Interviewer: Our target is a ribosomal protein eL8/eL30/eS12/Gadd45 domain-containing protein from Gemmatimonadota: MKKVLSLIGLGYRAGNVSIGVERVRDDLRAGRTYCVVVAEDASTRAHDKAVRLAIARGIPVIRGPSAQVLGAELGKPPVMVVGMRDRGLTDGILSLELEAVRR

The starting binder is a nanobody, numbered sequentially along its chain: QVQLVETGGGLVQPGGSLKLSCAASGSTFRLYMMGWYRQAPGKQRELVATMNNIGLEYSEDSVKGRFTISRDNAKNTVYLQMNSLKPEDTAVYYCNARPLPRWRVQYWGQGTQVTVSS

Predicted structure:
Amino acid sequence: MKKVLSLIGLGYRAGNVSIGVERVRDDLRAGRTYCVVVAEDASTRAHDKAVRLAIARGIPVIRGPSAQVLGAELGKPPVMVVGMRDRGLTDGILSLELEAVRR
Amino acid sequence: QVQLVETGGGLVQPGGSLKLSCAASGSTFRLYMMGWYRQAPGKQRELVATMNNIGLEYSEDSVKGRFTISRDNAKNTVYLQMNSLKPEDTAVYYCNARPLPRWRVQYWGQGTQVTVSS
């Protein structure tokens, strides 16, 4: 999880992270999103509005840490959902998740 | 290369049930995002239900509460349990796989016909 958070932070500093439900939905609709990270304690609203759209568009969804931990990585209050707008960072995140599954 | 084979379609009366199966080839099935789509005559193919590699599932509103997607990683198989079937559920049902990390690549089965008619 720390390595995934680190990649999200890198993406944020590069301007390649959508933060929050409405921004993630906008970027999903525009075709700019490579994956969505959802906080483990994300609200029903976040799931219904952002995660549902991601799944409908075939965009991978990753279980993240709590909204508080996710927000802290971004220097923000608790964050329910983020979208990754960079292919390379997304490939890195997905590779880390695949390694965890194979163990 | 992923090969997908759907089974379990057929003719059923309204209110009936069917269970579709989709067997997938490959040793990395746990890494696939799996889905069921359907296409009625003269209509575009539409999403029915999906399940990703970490167990998050989604169903379209028109089938929510009636259809349940599940998977068995040991058998490389995804299922669609269809209950309370209606004539508007009549379509060819397709299995779809998107392997991680190259999830933009999609694989499709040949489809299985489901017909709901009196």

How does it sit?

Designer: Every structure here is computed, and each effect on binding is a judgment from the modelled interface, not a measurement. CDR1 lies against the target's helical L98 and V101. CDR2 runs along target strand residues V61 to R63 and helical R52 and I55. CDR3 covers the target's G58 to P60 loop, Y34 and L98. From the framework, D61 forms a salt bridge with target R52.

Interviewer: True or false: M33W would boost affinity.

Designer: False; predicted affinity goes down. CDR1's M33 rests on target P60, and the tryptophan mutant has no reliable pose. The rigid double ring may be too bulky where flexible methionine fits.

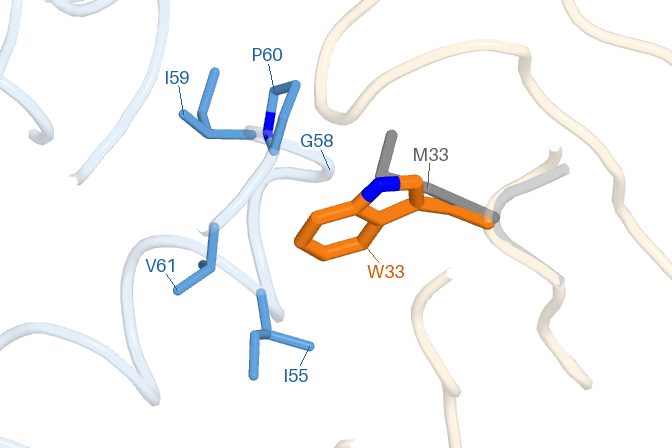
M33W laid onto the earlier pose near target G58 to V61, with the old side chain gray, the new orange and target residues blue. Throughout, dashed lines are the polar contacts of just the one model drawn; the description keeps to bonds found in a majority of the models.

Interviewer: Does N53H weaken the interaction?

Designer: No, it tightens greatly in the prediction. CDR2's N53 only grazes target V101, whereas histidine lies against target E97 and hydrogen-bonds to it. Its ring probably offers both surface and a well-placed donor for that carboxylate. This mutant becomes the incumbent.

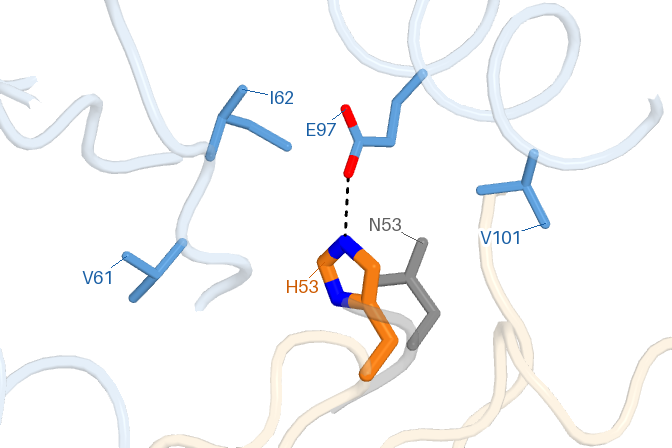
N53H with target E97 and V101.

Interviewer: If we make T28D+P101R, do we lose affinity?

Designer: No, we are predicted to gain it. In CDR3, P101 skims target L94 and L98; arginine lays its long stem on both and hydrogen-bonds to target S95. In CDR1, position 28 goes from no stable contact to brushing target R102. The arginine's contacts look more substantial, but neither edit is tested alone. Both join the incumbent.

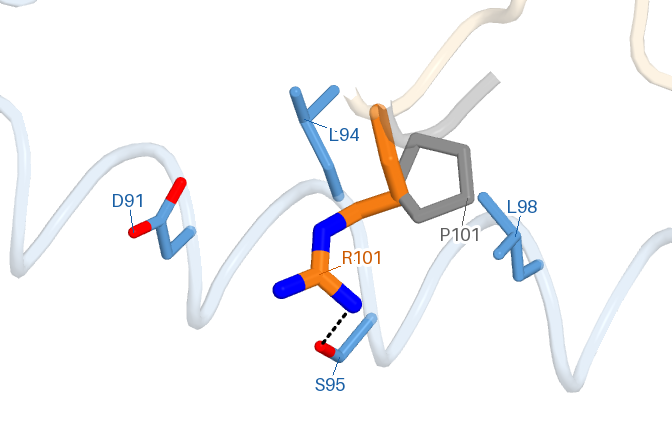
P101R with target L94, S95 and L98.

Interviewer: Does the I54A+Y58K mutant bind more tightly than the incumbent?

Designer: No; predicted binding is much weaker, with no dependable pose. In CDR2, I54 contacts target R63, including through a backbone hydrogen bond, and Y58 covers target R52, I55 and A56. Alanine removes surface and lysine brings positive charge toward an arginine, so either could be responsible.

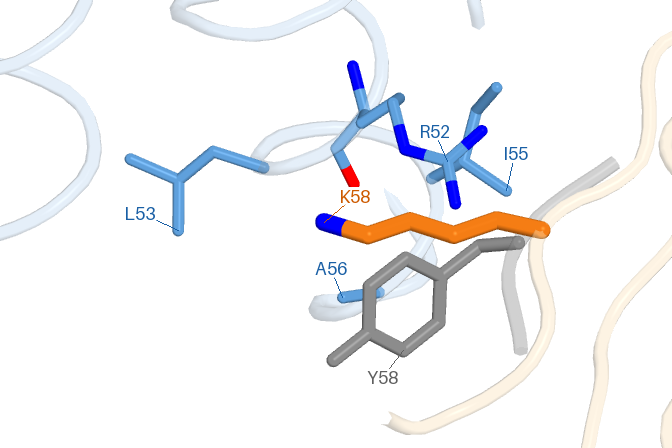
Y58K laid onto the earlier pose near target R52, I55 and A56.

Interviewer: True or false: L56R would raise affinity.

Designer: False; computed affinity drops sharply. CDR2's L56 sits against target H47 and I55, and the mutant finds no convincing pose. A long, charged side chain probably suits this largely nonpolar spot poorly.

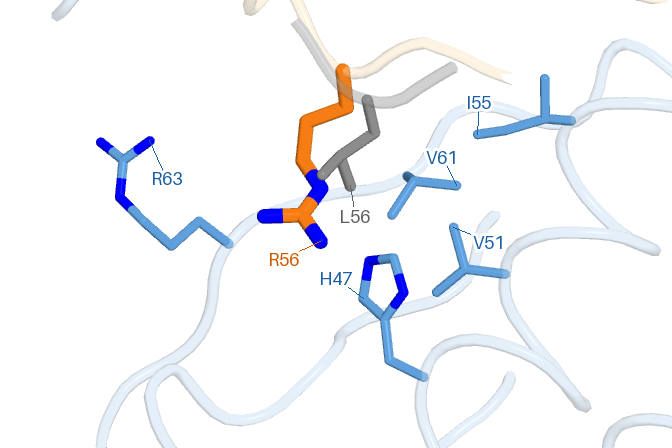
L56R with target H47, V51 and I55.

Interviewer: Does L56I+R101K weaken the interaction?

Designer: No, it is predicted to be essentially unaffected. Isoleucine keeps target I55 and trades H47 for V51. Lysine, like arginine, lies on target L94 and L98 and hydrogen-bonds to S95. Binder I54 loses its backbone hydrogen bond, but both edits preserve the local chemistry. The incumbent stays.

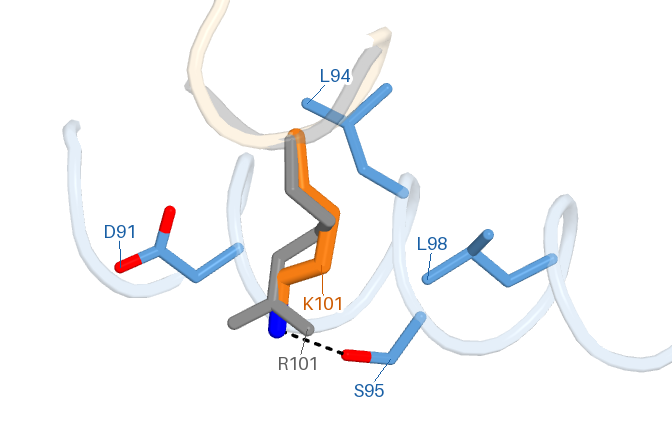
R101K with target L94, S95 and L98.

Interviewer: If we make R30G, does affinity suffer?

Designer: Yes, modelled affinity falls. CDR1's R30 hydrogen-bonds to the backbone of target V101, which glycine hardly reaches. Binder D28 gains a salt bridge with target R102, but apparently that cannot make up for the lost bond or a floppier loop.

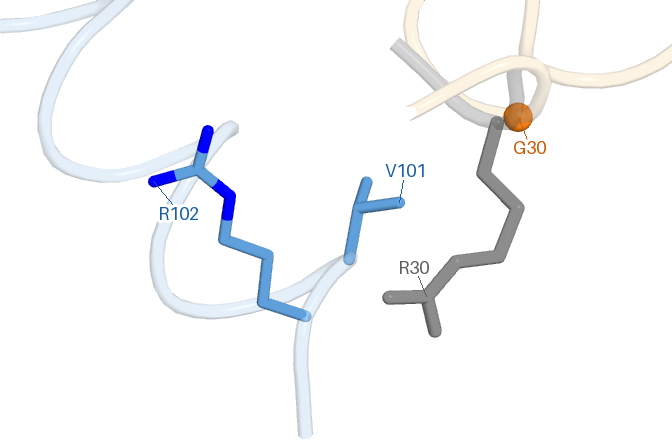
R30G with target V101 and R102.

Interviewer: Does the Y58Q mutant hold the target more tightly than the incumbent?

Designer: No; binding is predicted to be weaker. Glutamine still touches target R52, I55 and A56, and even adds a hydrogen bond to R52, while binder I54 loses its backbone bond. Tyrosine's broad ring probably covers this helix better than a slim polar chain.

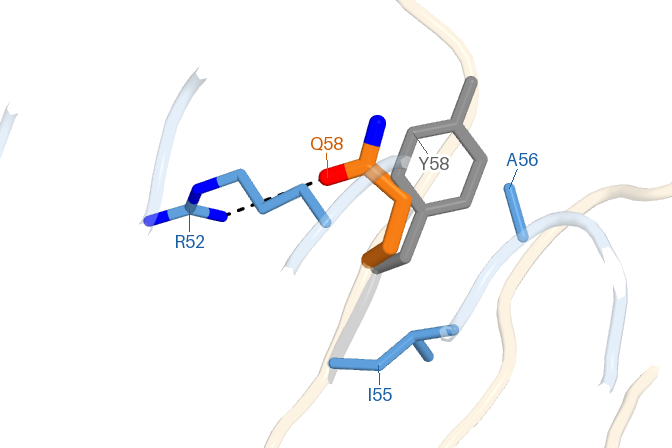
Y58Q with target R52, I55 and A56.

Interviewer: True or false: I54F+Y58K would boost affinity.

Designer: False; predicted affinity plunges, and no trustworthy pose replaces the contacts with target R63 and the R52 helix. Lysine at 58 has now accompanied both a small and a large residue at 54 with the same result. That makes it a suspect without clearing either partner.

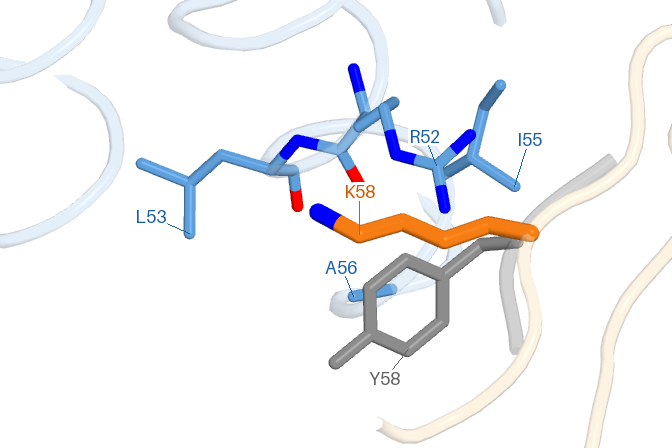
Y58K laid onto the earlier pose beside target R52, L53 and I55.

Interviewer: Does R98T weaken the interaction?

Designer: Yes, greatly, in the prediction. CDR3's R98 rests on target G58, while threonine makes no lasting contact. Binder M33 and W103 also lose target P60. One small contact hardly explains so much, so the arginine may also hold its neighbours in place.

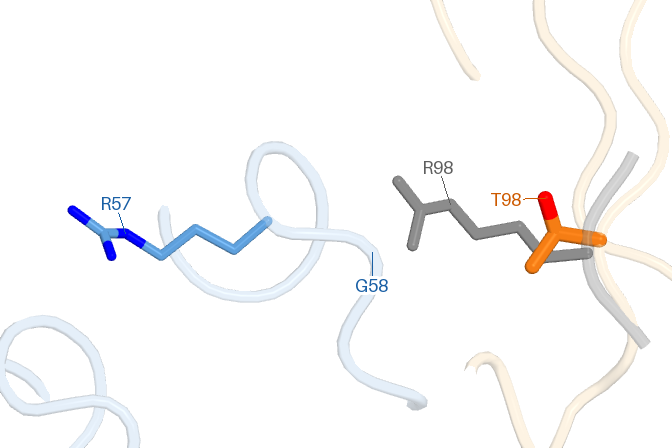
R98T with target R57 and G58.

Interviewer: If we make L100E, do we lose affinity?

Designer: Yes, predicted affinity falls steeply, and the pose becomes uncertain. CDR3's L100 nestles among target P60, L94, E97 and L98. Glutamate would put a charge in a mostly greasy hollow, next to another negative charge.

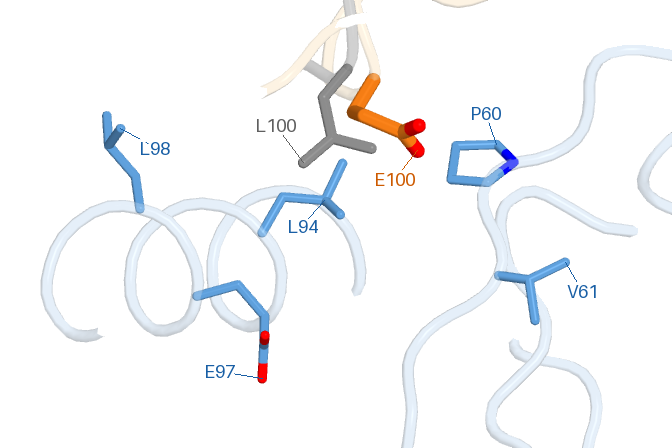
L100E with target P60, L94, E97 and L98.

Interviewer: Does the I54V mutant bind more tightly than the incumbent?

Designer: No; modelled binding is far weaker. Valine is only one carbon smaller, yet it loses both the packing and the backbone bond with target R63, and merely brushes target E97. Reach seems to matter here.

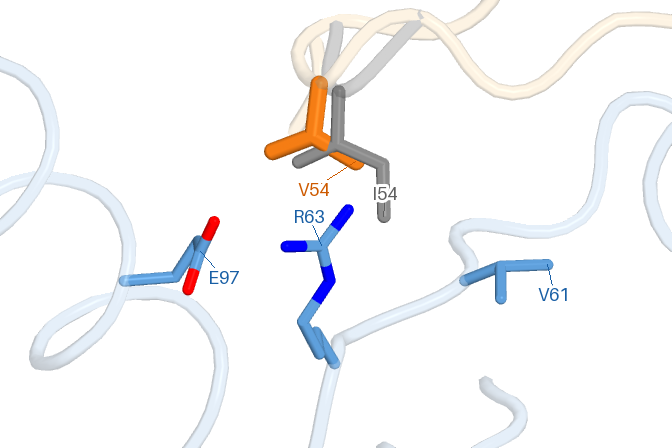
I54V with target V61, R63 and E97.

Interviewer: True or false: Y58G would improve affinity.

Designer: False; computed affinity goes down. Glycine scarcely meets target R52 and I55 and loses A56, and binder I54's backbone bond goes too. Binder T50 and S59 pick up hydrogen bonds to that helix, but as with glutamine, polar contacts do not seem to replace the ring.

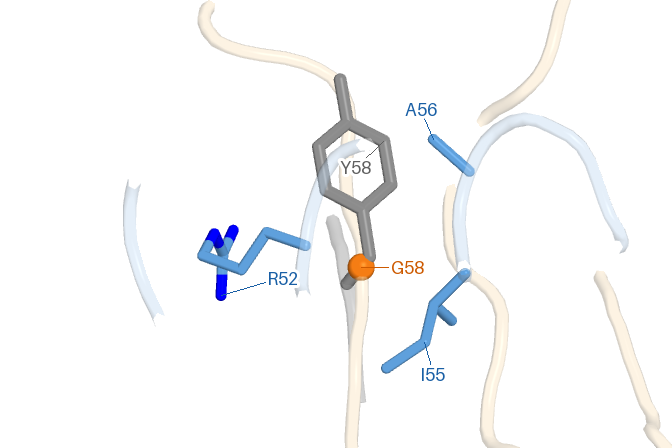
Y58G with target R52, I55 and A56.

Interviewer: Does R30Y+W103Y weaken the interaction?

Designer: Yes, it is predicted to weaken severely. Tyrosine at 30 exchanges the hydrogen bond to target V101 for packing on V101 and R102. CDR3's W103 spans target Y34, I59, P60, T90 and L94, whereas tyrosine there holds none steadily. Losing that broad contact is the likelier cause, though the edits are not separated.

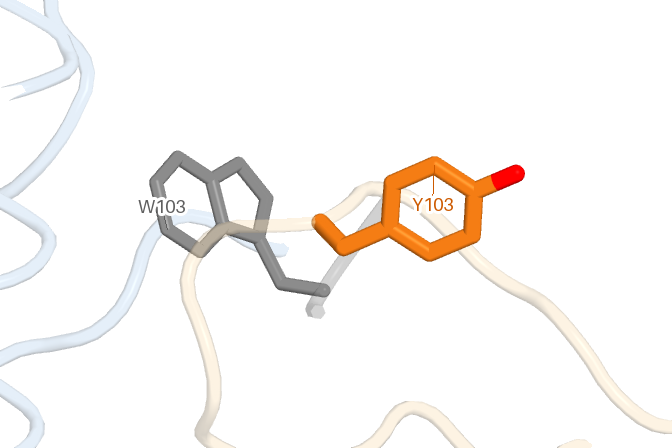
W103Y, with the old binder laid onto the new pose and no target residue close enough to draw.

Interviewer: If we make L100P, do we give up affinity?

Designer: Yes, a great deal, by the prediction. Of leucine's partners, target P60, L94, E97 and L98, proline keeps only L98. Binder H53 also loses its packing on target E97. Proline is nonpolar, but probably too short for the hollow, and it may bend the loop.

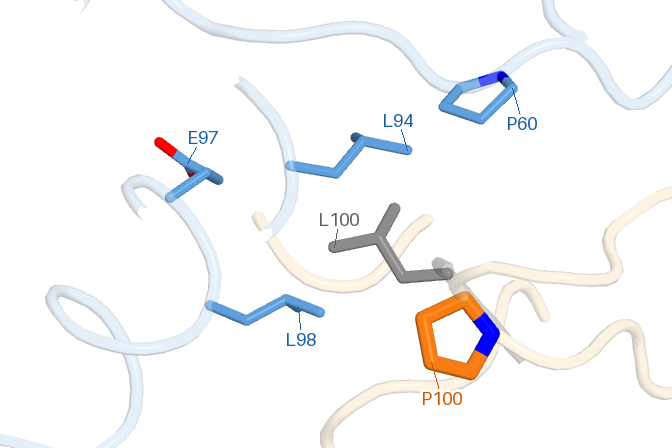
L100P with target P60, L94, E97 and L98.

Interviewer: Does the I54E mutant bind more tightly than the incumbent?

Designer: No; binding is expected to be much weaker. Glutamate hydrogen-bonds to the backbone of target R63, but gives up isoleucine's packing there and sits close to target E97. Repulsion between the two acids plausibly outweighs any attraction to the arginine.

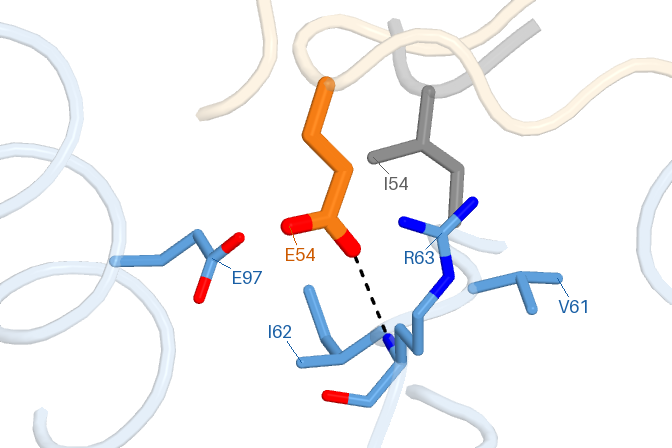
I54E with target R63 and E97.

Interviewer: True or false: I54L would boost affinity.

Designer: True, predicted affinity goes up. Isoleucine contacts target R63, while leucine lies along V61, I62 and R63, although without the backbone hydrogen bond. Binder L31 also gains target R102. Branching farther from the backbone probably lets leucine cover more of the strand, with no charge to offend E97. It joins the incumbent.

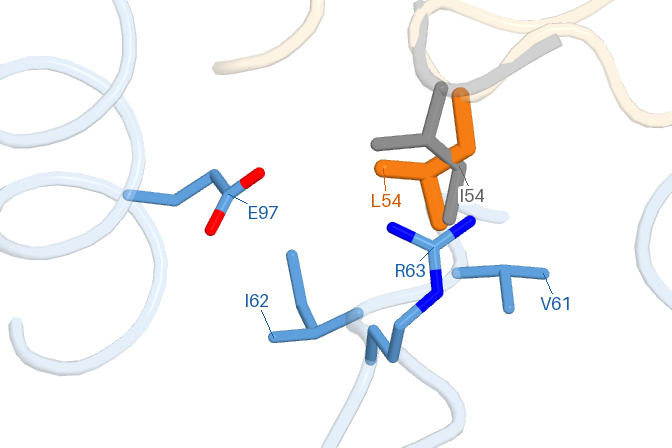
I54L with target V61, I62 and R63.

Interviewer: Does N52V weaken the interaction?

Designer: Yes, drastically in the prediction, leaving no credible pose. CDR2's N52 only lightly touches target I55 and V61, so its contacts do not explain this. Asparagine may support the loop's shape in a way that branched, nonpolar valine cannot.

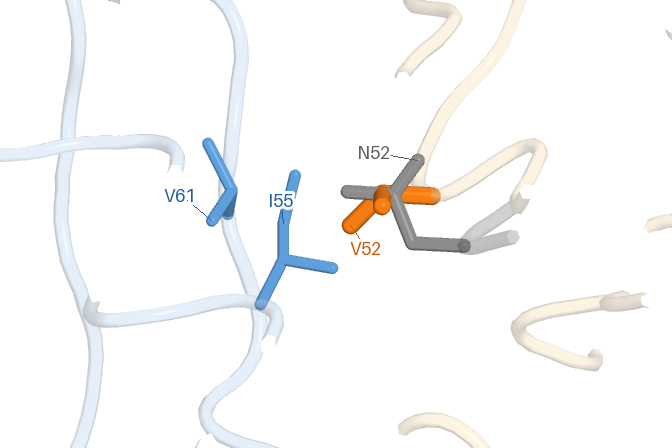
N52V with target I55 and V61.

Interviewer: Which design comes out best overall?

Designer: The one carrying T28D+N53H+I54L+P101R, predicted to bind far better than the start, with a confidently modelled interface: QVQLVETGGGLVQPGGSLKLSCAASGSDFRLYMMGWYRQAPGKQRELVATMNHLGLEYSEDSVKGRFTISRDNAKNTVYLQMNSLKPEDTAVYYCNARPLRRWRVQYWGQGTQVTVSS

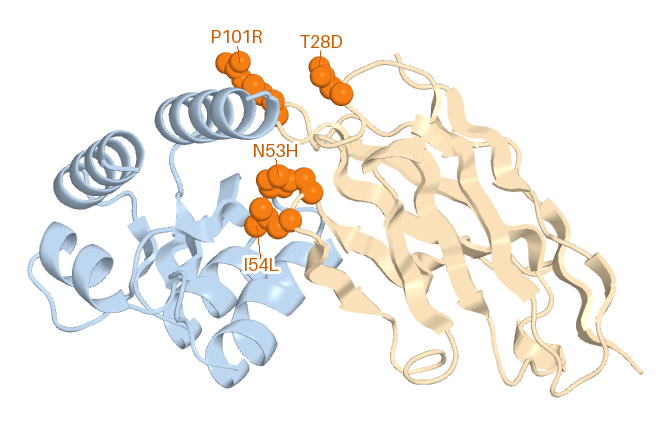
The final complex, with the target pale blue, the binder pale orange and side chains that differ from the start as orange spheres.

Interviewer: What does this target want from a binder?

Designer: The predictions favor well-fitted nonpolar side chains edged by a few hydrogen bonds. In CDR2, that means histidine at 53 facing target E97, leucine at 54 along the V61 to R63 strand, an aliphatic residue at 56 on target I55, and tyrosine at 58 over the R52 helix. In CDR3, they favor leucine at 100 between target P60 and L98, and arginine at 98 by target G58. On the evidence of paired edits, they also favor tryptophan at 103 over target Y34 and P60, and arginine or lysine at 101 reaching target S95. In CDR1, R30 holds the backbone of target V101, and D28 ends up paired with target R102, though its own contribution is unknown.

They disfavor acids at binder positions 54 and 100, both near target E97, arginine at 56, tryptophan at 33, and smaller side chains at 30, 54, 58, 98 or 100. Binder N52 is best kept too, since a residue that scarcely touches the target can still matter to predicted binding.